Designing a minibinder against TrbB

The target is TrbB, a conjugal transfer protein from Gammaproteobacteria, and the sequence used here may be just one domain of it. The site is a stretch of beta sheet bordered by loops and a helix.

Target sequence: MKNKINKIMIVFGVLFFNVSYASTLDEIKNLESHKNTGVIKDKNVKYEKRERNVVKLSIGKEIDISDWQIVHFIKSDCPYCHQFDPTLKAIAENIKLPVFVFSFDGKGDASFPIAYPVNDEIIRTFFAEIPQATPTSFLVNVNTLVTVPLSQGAISENSLLQRLDESFILIDKLQNEQGVIK

Starting binder, 93 residues: SDEEIEKFLKELFEIAKKSPQKAYDLIVEKLEDEEFLKKFREYAEKNEFGLRSFRRKYAKNMSEEDAEIFRQVVFLMLLIAKIRAKKREEENQ

Folding the sequences together gives this model.
């Protein structure tokens, strides 16, 4: 019985991770297949034309995710990170969603060898309303720095795909509610 | 001035190729300077400086690996600048 709506945790719908993303995955694979043909023009067009990265949501809508990236928090000796990070890396590469990694010990891991230290202001910004734990991932808009919680803990591939779909559905909804966002 | 910011970015990119940690430290230190923070935020808005335009303006002669490192450093700088600007606004309210 999970009918509690936490008004204090209103912002991101992060508490519900039960949406199927199968159609989103198929659409992303099709886009990746085109880009991986080895044609030099595809790579050049991608960089020079302000690459669009459109994914299909389970609700039948499409969203351009090219302004978004994952911000991922780890420790280099975190067992749950070592379990989760290969899955995150593979999915993020498939949908061309960049991953920026913070590390509480300033060291990367096998999946993410480059990681940046955290400080108290970064921790307070991202973990104000959720437990400070690793692994933890957010979606962050690179222009507005709007931040949406994505996942915490070593979740399965299917759960991560569900969270991505739910999160981008929320993002699309928030962008449309402002009405003046281009 | 825009020239001051661009000169800093060039220096930052050279440091980041050798040590992401040193680049992080430099960003954190430099953005503690409130005058520099204001200049950087004005520069970023005026020039539409962000990850979308980065490849075109700064990374055109870089390897894919270097370009990725510099994208990360640019994002970190934008993030810390926003966090600190927001904190100042809250303190002035």
């Amino acid at each position: 019985m999970k009918n509690k709506i936490n008004k204090i945790m209103i912002v991101f719908g992060v508490l519900f991770f039960n949406v199927s993303y199968a159609s989103t995955l198929d659409e992303i694979k099709n886009l990746e297949s085109h880009k991986n043909t080895g044609v030099i023009k595809d790579k050049n067009v991608k960089y020079e034309k302000r690459e669009r990265n459109v994914v299909k949501l389970s609700i039948g809508k499409e969203i351009d995710i090219s302004d978004w990236q994952i911000v991922h928090f780890i420790k280099s000796d975190c067992p749950y990170c070592h379990q989760f990070d290969p899955t995150l890396k593979a999915i993020a590469e498939n949908i061309k969603l960049p991953v920026f990694v913070f590390s509480f010990d300033g060291k990367g891991d096998a999946s993410f060898p480059i990681a940046y230290p955290v400080n108290d202001e970064i921790i307070r910004t991202f973990f104000a309303e959720i437990p400070q734990a690793t692994p933890t991932s957010f979606l962050v808009n690179v222009n507005t720095l709007v931040t949406v919680p994505l996942s915490q803990g070593a979740i399965s591939e299917n759960s991560l795909l569900q969270r991505l779909d739910e999160s981008f559905i929320l993002i699309d909804k928030l962008q449309n509610e402002q009405g003046v966002i281009k | 001035s825009d020239e001051e910011i661009e000169k800093f970015l060039k220096e930052l990119f050279e440091i980041a190729k050798k040590s992401p940690q040193k680049a992080y430290d430099l960003i954190v230190e430099k953005l503690e300077d409130e005058e520099f923070l204001k200049k950087f935020r004005e520069y970023a808005e005026k020039n539409e400086f962000g990850l979308r335009s980065f490849r075109r303006k700064y990374a055109k002669n870089m390897s894919e690996e270097d370009a990725e490192i510099f994208r990360q450093v640019v994002f970190l700088m934008l993030l810390i600048a926003k966090i600190r600007a927001k904190k100042r606004e809250e303190e002035n309210q």

Every structure here is computed, and every verdict on binding comes from a predicted interface score rather than a measurement.

The target's strands present Q69, V71, F100, F102, V140 and L145. Beside them are a loop from I114 to N119 and a helix carrying E121, I122, T125 and F126. The binder lays its fifth helix across the strands and its second against that loop. Each design is made from the best so far, the incumbent, and compared with it.

The first design carries R56E, which is predicted to be tolerated. In the binder's fourth helix, R56 only grazes the target's R50, and the glutamate finds no lasting partner. With so little contact at stake, reversing the charge seems to matter little. The starting binder remains the incumbent.

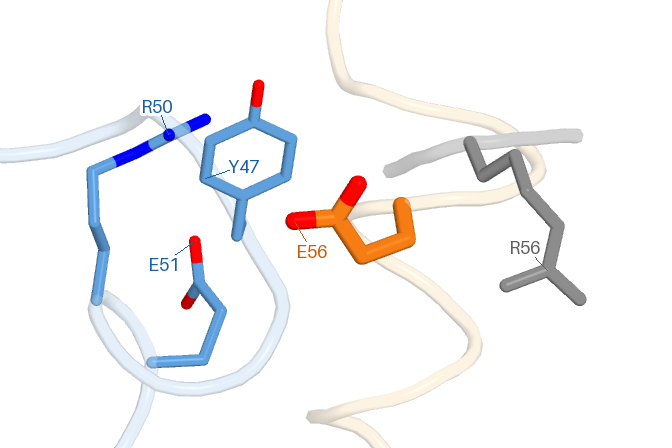
R56E near the target's Y47, R50 and E51, with the old side chain gray, the new one orange and target residues blue. The close-ups each come from a single predicted structure, whose polar contacts are dashed; the description keeps to bonds found in a majority of the models.

Next come N47H, Y58F, Q72H and I83L, and the modelled interface holds level. Binder positions 47 and 58 have no regular contact before or after. In the fifth helix, H72 keeps the glutamine's contact with the target's F100 and its hydrogen bond to Y116, and also reaches I114. L83 meets the target's E121, I122 and T125, as isoleucine does. The binder settles differently, but the replacements appear to do the same jobs, and none is kept.

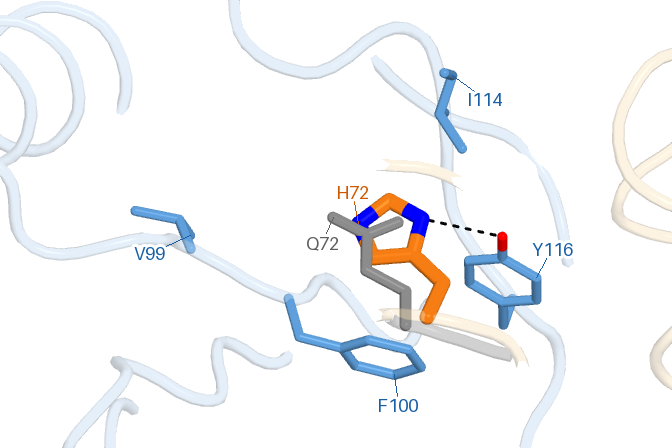
Q72H beside the target's F100, I114 and Y116, with the old binder laid onto the new pose.

Y58A is neutral by the score and is set aside. Neither the tyrosine nor the alanine at this fourth-helix position engages the target consistently. The binder moves, but the interface evidently has little need of the ring.

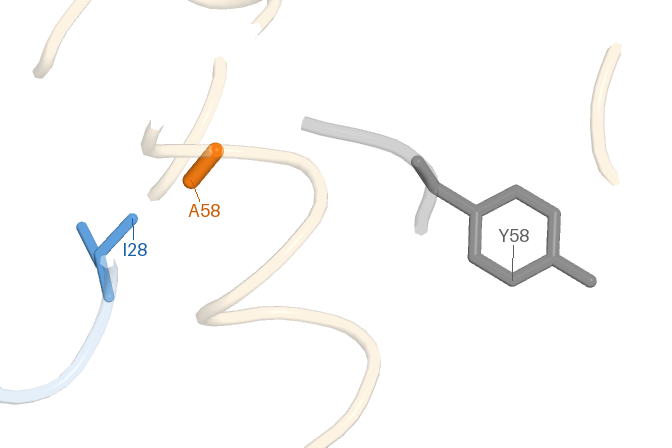
Y58A with the target's I28, the old binder laid onto the new pose.

With R52W, predicted binding is about unchanged. The binder's R52, also in the fourth helix, rests against the target's R50 and forms a salt bridge with D67. Tryptophan keeps the R50 contact and trades the bridge for a hydrogen bond to the backbone of the target's S66. Either the trade is even or the bridge is worth little, and the incumbent stays.

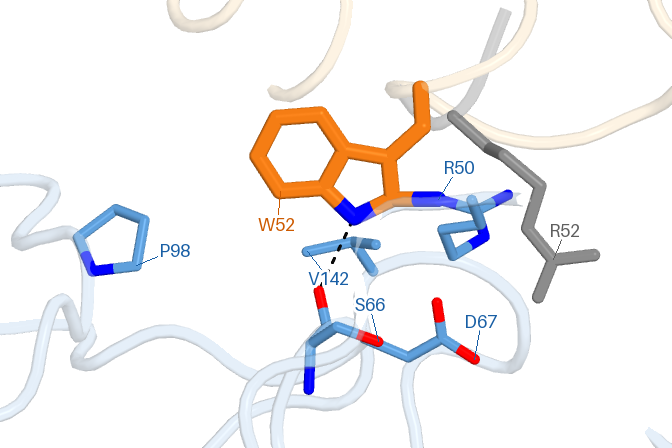
R52W near the target's R50, S66 and D67, with the old binder laid onto the new pose.

The combination V28L, E64L, R71E and L76K is predicted to be severely damaging. The model cannot place this binder reliably, so only the old contacts offer clues. The binder's L76 sits against the target's F100, F102 and Y116, an aromatic cluster where a lysine's charge would be costly to bury. Binder R71 touches the target's P98, V28 skims N119, and E64 has no partner. L76K is the likeliest culprit, though it is not tested alone.

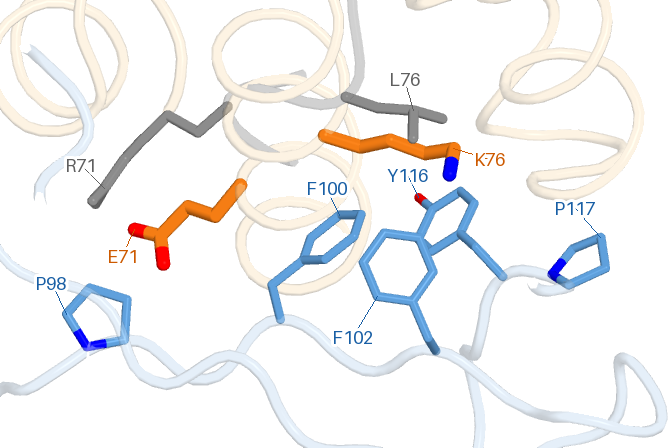
L76K and R71E with the target's P98, F100, F102 and Y116.

R55Y, F75R, L78I and I83V together bring a large predicted loss, again without a trustworthy complex. In the incumbent, binder F75 spreads across the target's Q69, V71, F100, V140 and L145. Arginine would put a charge on this mostly nonpolar floor, which makes it the main suspect. Valine also shortens the reach of position 83 toward the target's helix, while the binder's L78 makes only glancing contact and R55 none that persists.

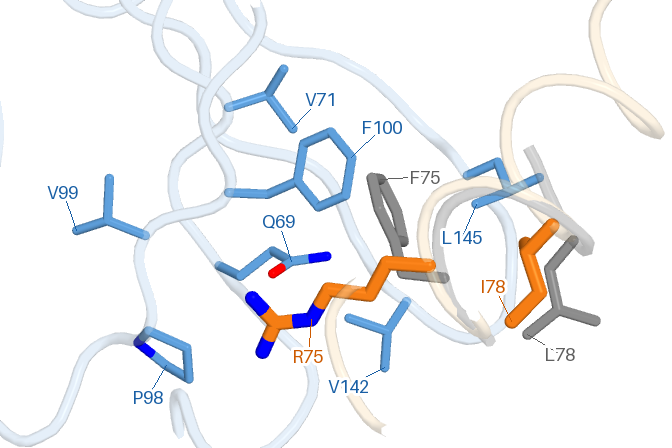
F75R and L78I near the target's Q69, V71, F100 and L145, laid onto the earlier design's pose.

Under R52H, R71F, Q72L and F75M, the modelled interface deteriorates sharply, and the binder's placement becomes uncertain. All four original residues touch the target. Leucine cannot make Q72's hydrogen bond to the target's Y116, and methionine, though nonpolar, lacks the flat, rigid ring of F75. Shape may therefore matter at 75 as well as hydrophobicity, but the simultaneous changes at 52, 71 and 72 leave that open.

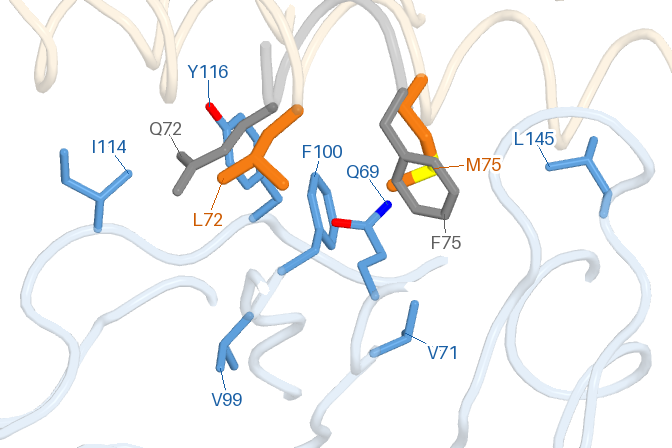
F75M and Q72L near the target's V71, F100 and Y116, laid onto the earlier design's pose.

The design with P20E, Y24N, V73P and R84L is far inferior by the score, and yields no dependable arrangement. In the binder's second helix, P20 lies against the target's I114 and Y116, while Y24 covers Y116, P117 and I122. A small, polar asparagine would give up much of that cover. Proline at 73 may distort the fifth helix, and leucine at 84 cannot form the salt bridge with the target's E121. Any of these could contribute, and the starting binder is still the incumbent.

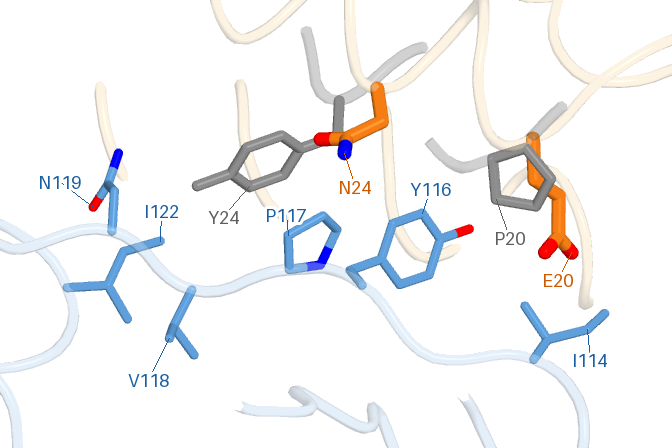
Y24N and P20E near the target's I114, Y116, P117 and I122, laid onto the earlier design's pose.

Y24F is predicted to be advantageous. The binder's tyrosine hydrogen bonds to the backbone of the target's P117 and to both backbone and side chain of N119. Phenylalanine makes none of those bonds and leaves Y116, nestling instead against P117, V118, N119 and I122. Binder P20 also loses touch with the target's I114. The inference is that this spot rewards a well-seated ring more than hydrogen bonds, which must repay the cost of stripping water from a hydroxyl. This design becomes the incumbent, and F24 is carried forward.

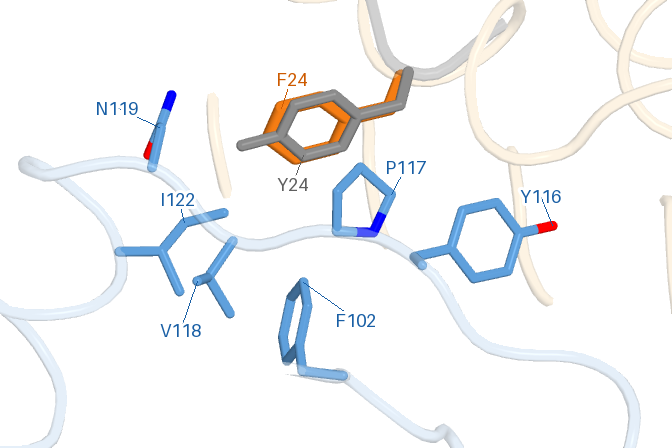
Y24F beside the target's P117, V118, N119 and I122.

S53K produces no clear predicted gain or loss. Neither residue at this fourth-helix position stays in contact with the target. The binder reseats itself, with its I69 picking up the target's I114 and its I83 letting go of I122, changes that may offset each other. The incumbent is unchanged.

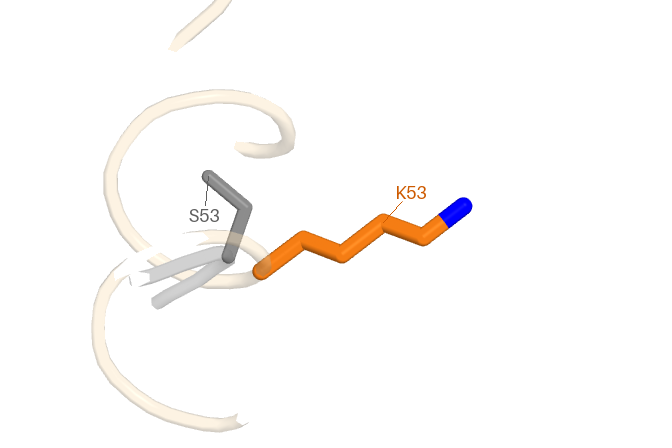
S53K with the old binder laid onto the new pose and no target residue close enough to draw.

For R52Q, the modelled interface is much the same. In the current incumbent, binder R52 already lacks its original contacts, and glutamine adds none. Elsewhere, binder I69 again gains the target's I114 while I83 loses I122. Like the tryptophan, this suggests that the arginine is dispensable, though the mutation is not adopted.

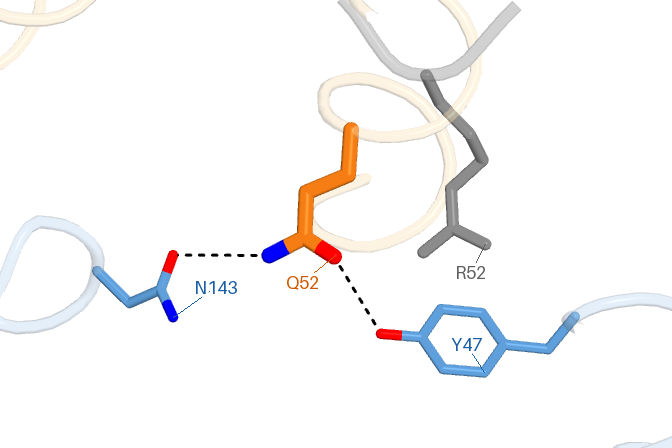
R52Q with the target's Y47 and N143.

Q72D is predicted to be tolerated. The shorter, acidic side chain still touches the target's F100 and Y116 but drops the hydrogen bond to Y116. As the binder repositions, its R56 forms a salt bridge with the target's E48, and its K87 moves away from the like-charged R124. Either the lost bond matters little or these changes make up for it. The incumbent keeps Q72.

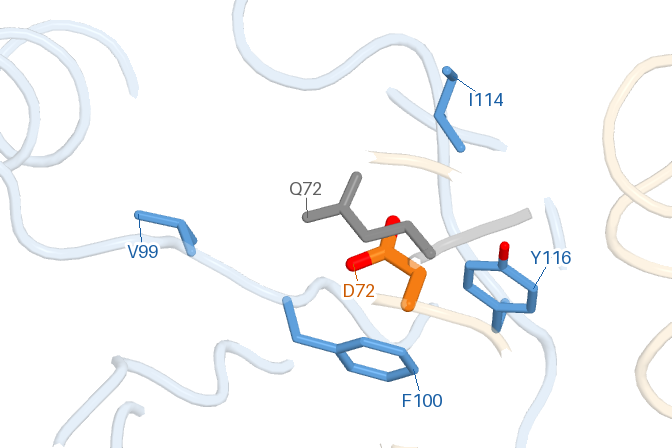
Q72D beside the target's F100, I114 and Y116.

Q21N, R55L, F75R and L79Y are predicted to diminish binding greatly, and no convincing complex emerges. Arginine again replaces the binder's F75 over the target's strands. Binder L79 fits against the target's F102 and F126, where a bulkier tyrosine with a hydroxyl may find neither room nor a partner. Q21 touches the target's P117, and R55 is uninvolved. The recurrence of F75R strengthens the suspicion against it without isolating it.

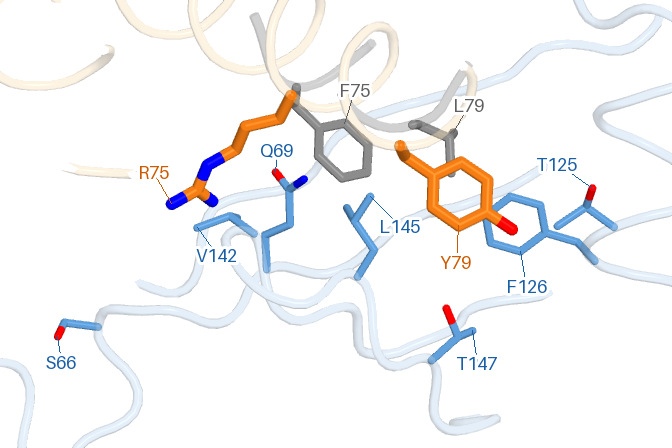
L79Y and F75R near the target's Q69, T125, F126 and L145, laid onto the earlier design's pose.

The set Q21F, F49L, Q72R and L76H gives a large predicted loss. Binder F21 adds the target's Y116 to its P117 contact, but the binder shifts and much else loosens. R72 only brushes the target's F100 and Y116, H76 no longer reaches F102, and L49 gives up a faint contact with N143. Binder P20 also loses Y116, and F24 loses V118 and I122. As with lysine, a polar residue at 76 plausibly suits the aromatic cluster poorly, though the blame cannot be assigned to one mutation.

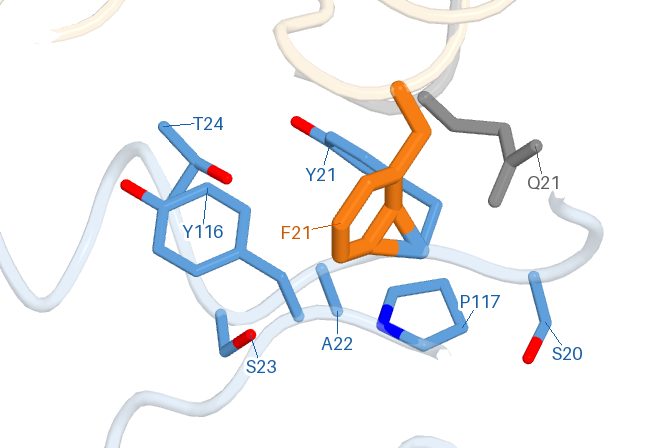
Q21F near the target's Y116 and P117, with the old binder laid onto the new pose.

E48P, S53K, F70L and Q72D are predicted to boost binding. In a binder loop, P48 skims the target's N143 just as the glutamate does, but the backbone of neighboring F49 now hydrogen bonds to N143. K53 and L70 have no sustained target contact, and D72 retains only F100. In the altered pose, binder R71 loses a hydrogen bond to the target's Q69, and I83 loses I122. Proline may stiffen the loop in a useful shape. However, S53K and Q72D are each neutral alone and the other two are never isolated, so the gain belongs to the set. All four are carried forward.

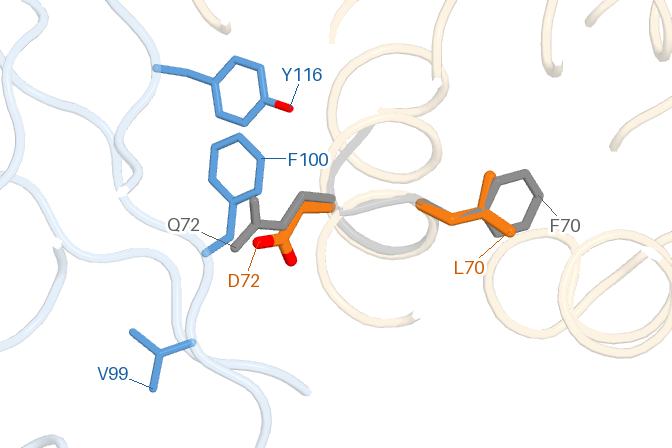
Q72D and F70L near the target's V99, F100 and Y116, with the old binder laid onto the new pose.

That design is the best of the run, superior to the start by the score and with a confidently predicted interface. It carries Y24F, E48P, S53K, F70L and Q72D.

Its sequence: SDEEIEKFLKELFEIAKKSPQKAFDLIVEKLEDEEFLKKFREYAEKNPFGLRKFRRKYAKNMSEEDAEILRDVVFLMLLIAKIRAKKREEENQ

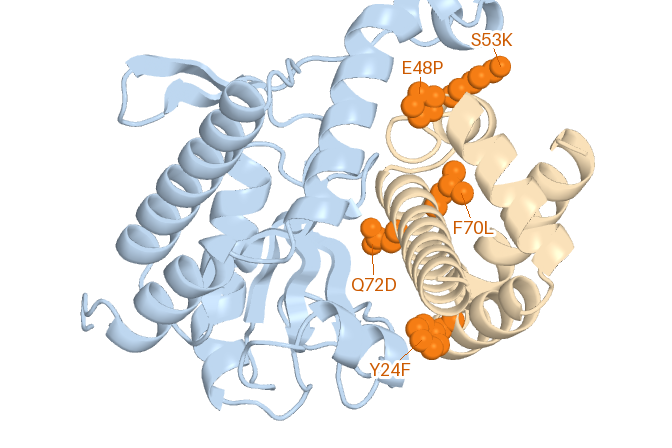
The whole final complex, with the target pale blue, the binder pale orange and the side chains that differ from the start as orange spheres.

The predictions favor a nonpolar center on the binder's fifth helix: phenylalanine at 75 over the target's V71, F100 and V140, leucine at 76 against F100, F102 and Y116, and leucine at 79 against F102 and F126. Every design altering these fares far worse, although always alongside other mutations. The clearest single preference is phenylalanine over tyrosine at binder position 24, against the target's P117 to N119 and I122.

Around that center, the best design keeps an aliphatic residue at 83, a salt bridge from R84 to the target's E121, and a backbone hydrogen bond from F49 to the target's N143. Binder position 72 accepts glutamine, histidine or aspartate, and 52, 53, 56 and 58 tolerate the single mutations tried. On these predictions, the things to avoid are charged or polar side chains at 75, 76 and 79, loss of the rings at 24 and 75, and proline within the fifth helix.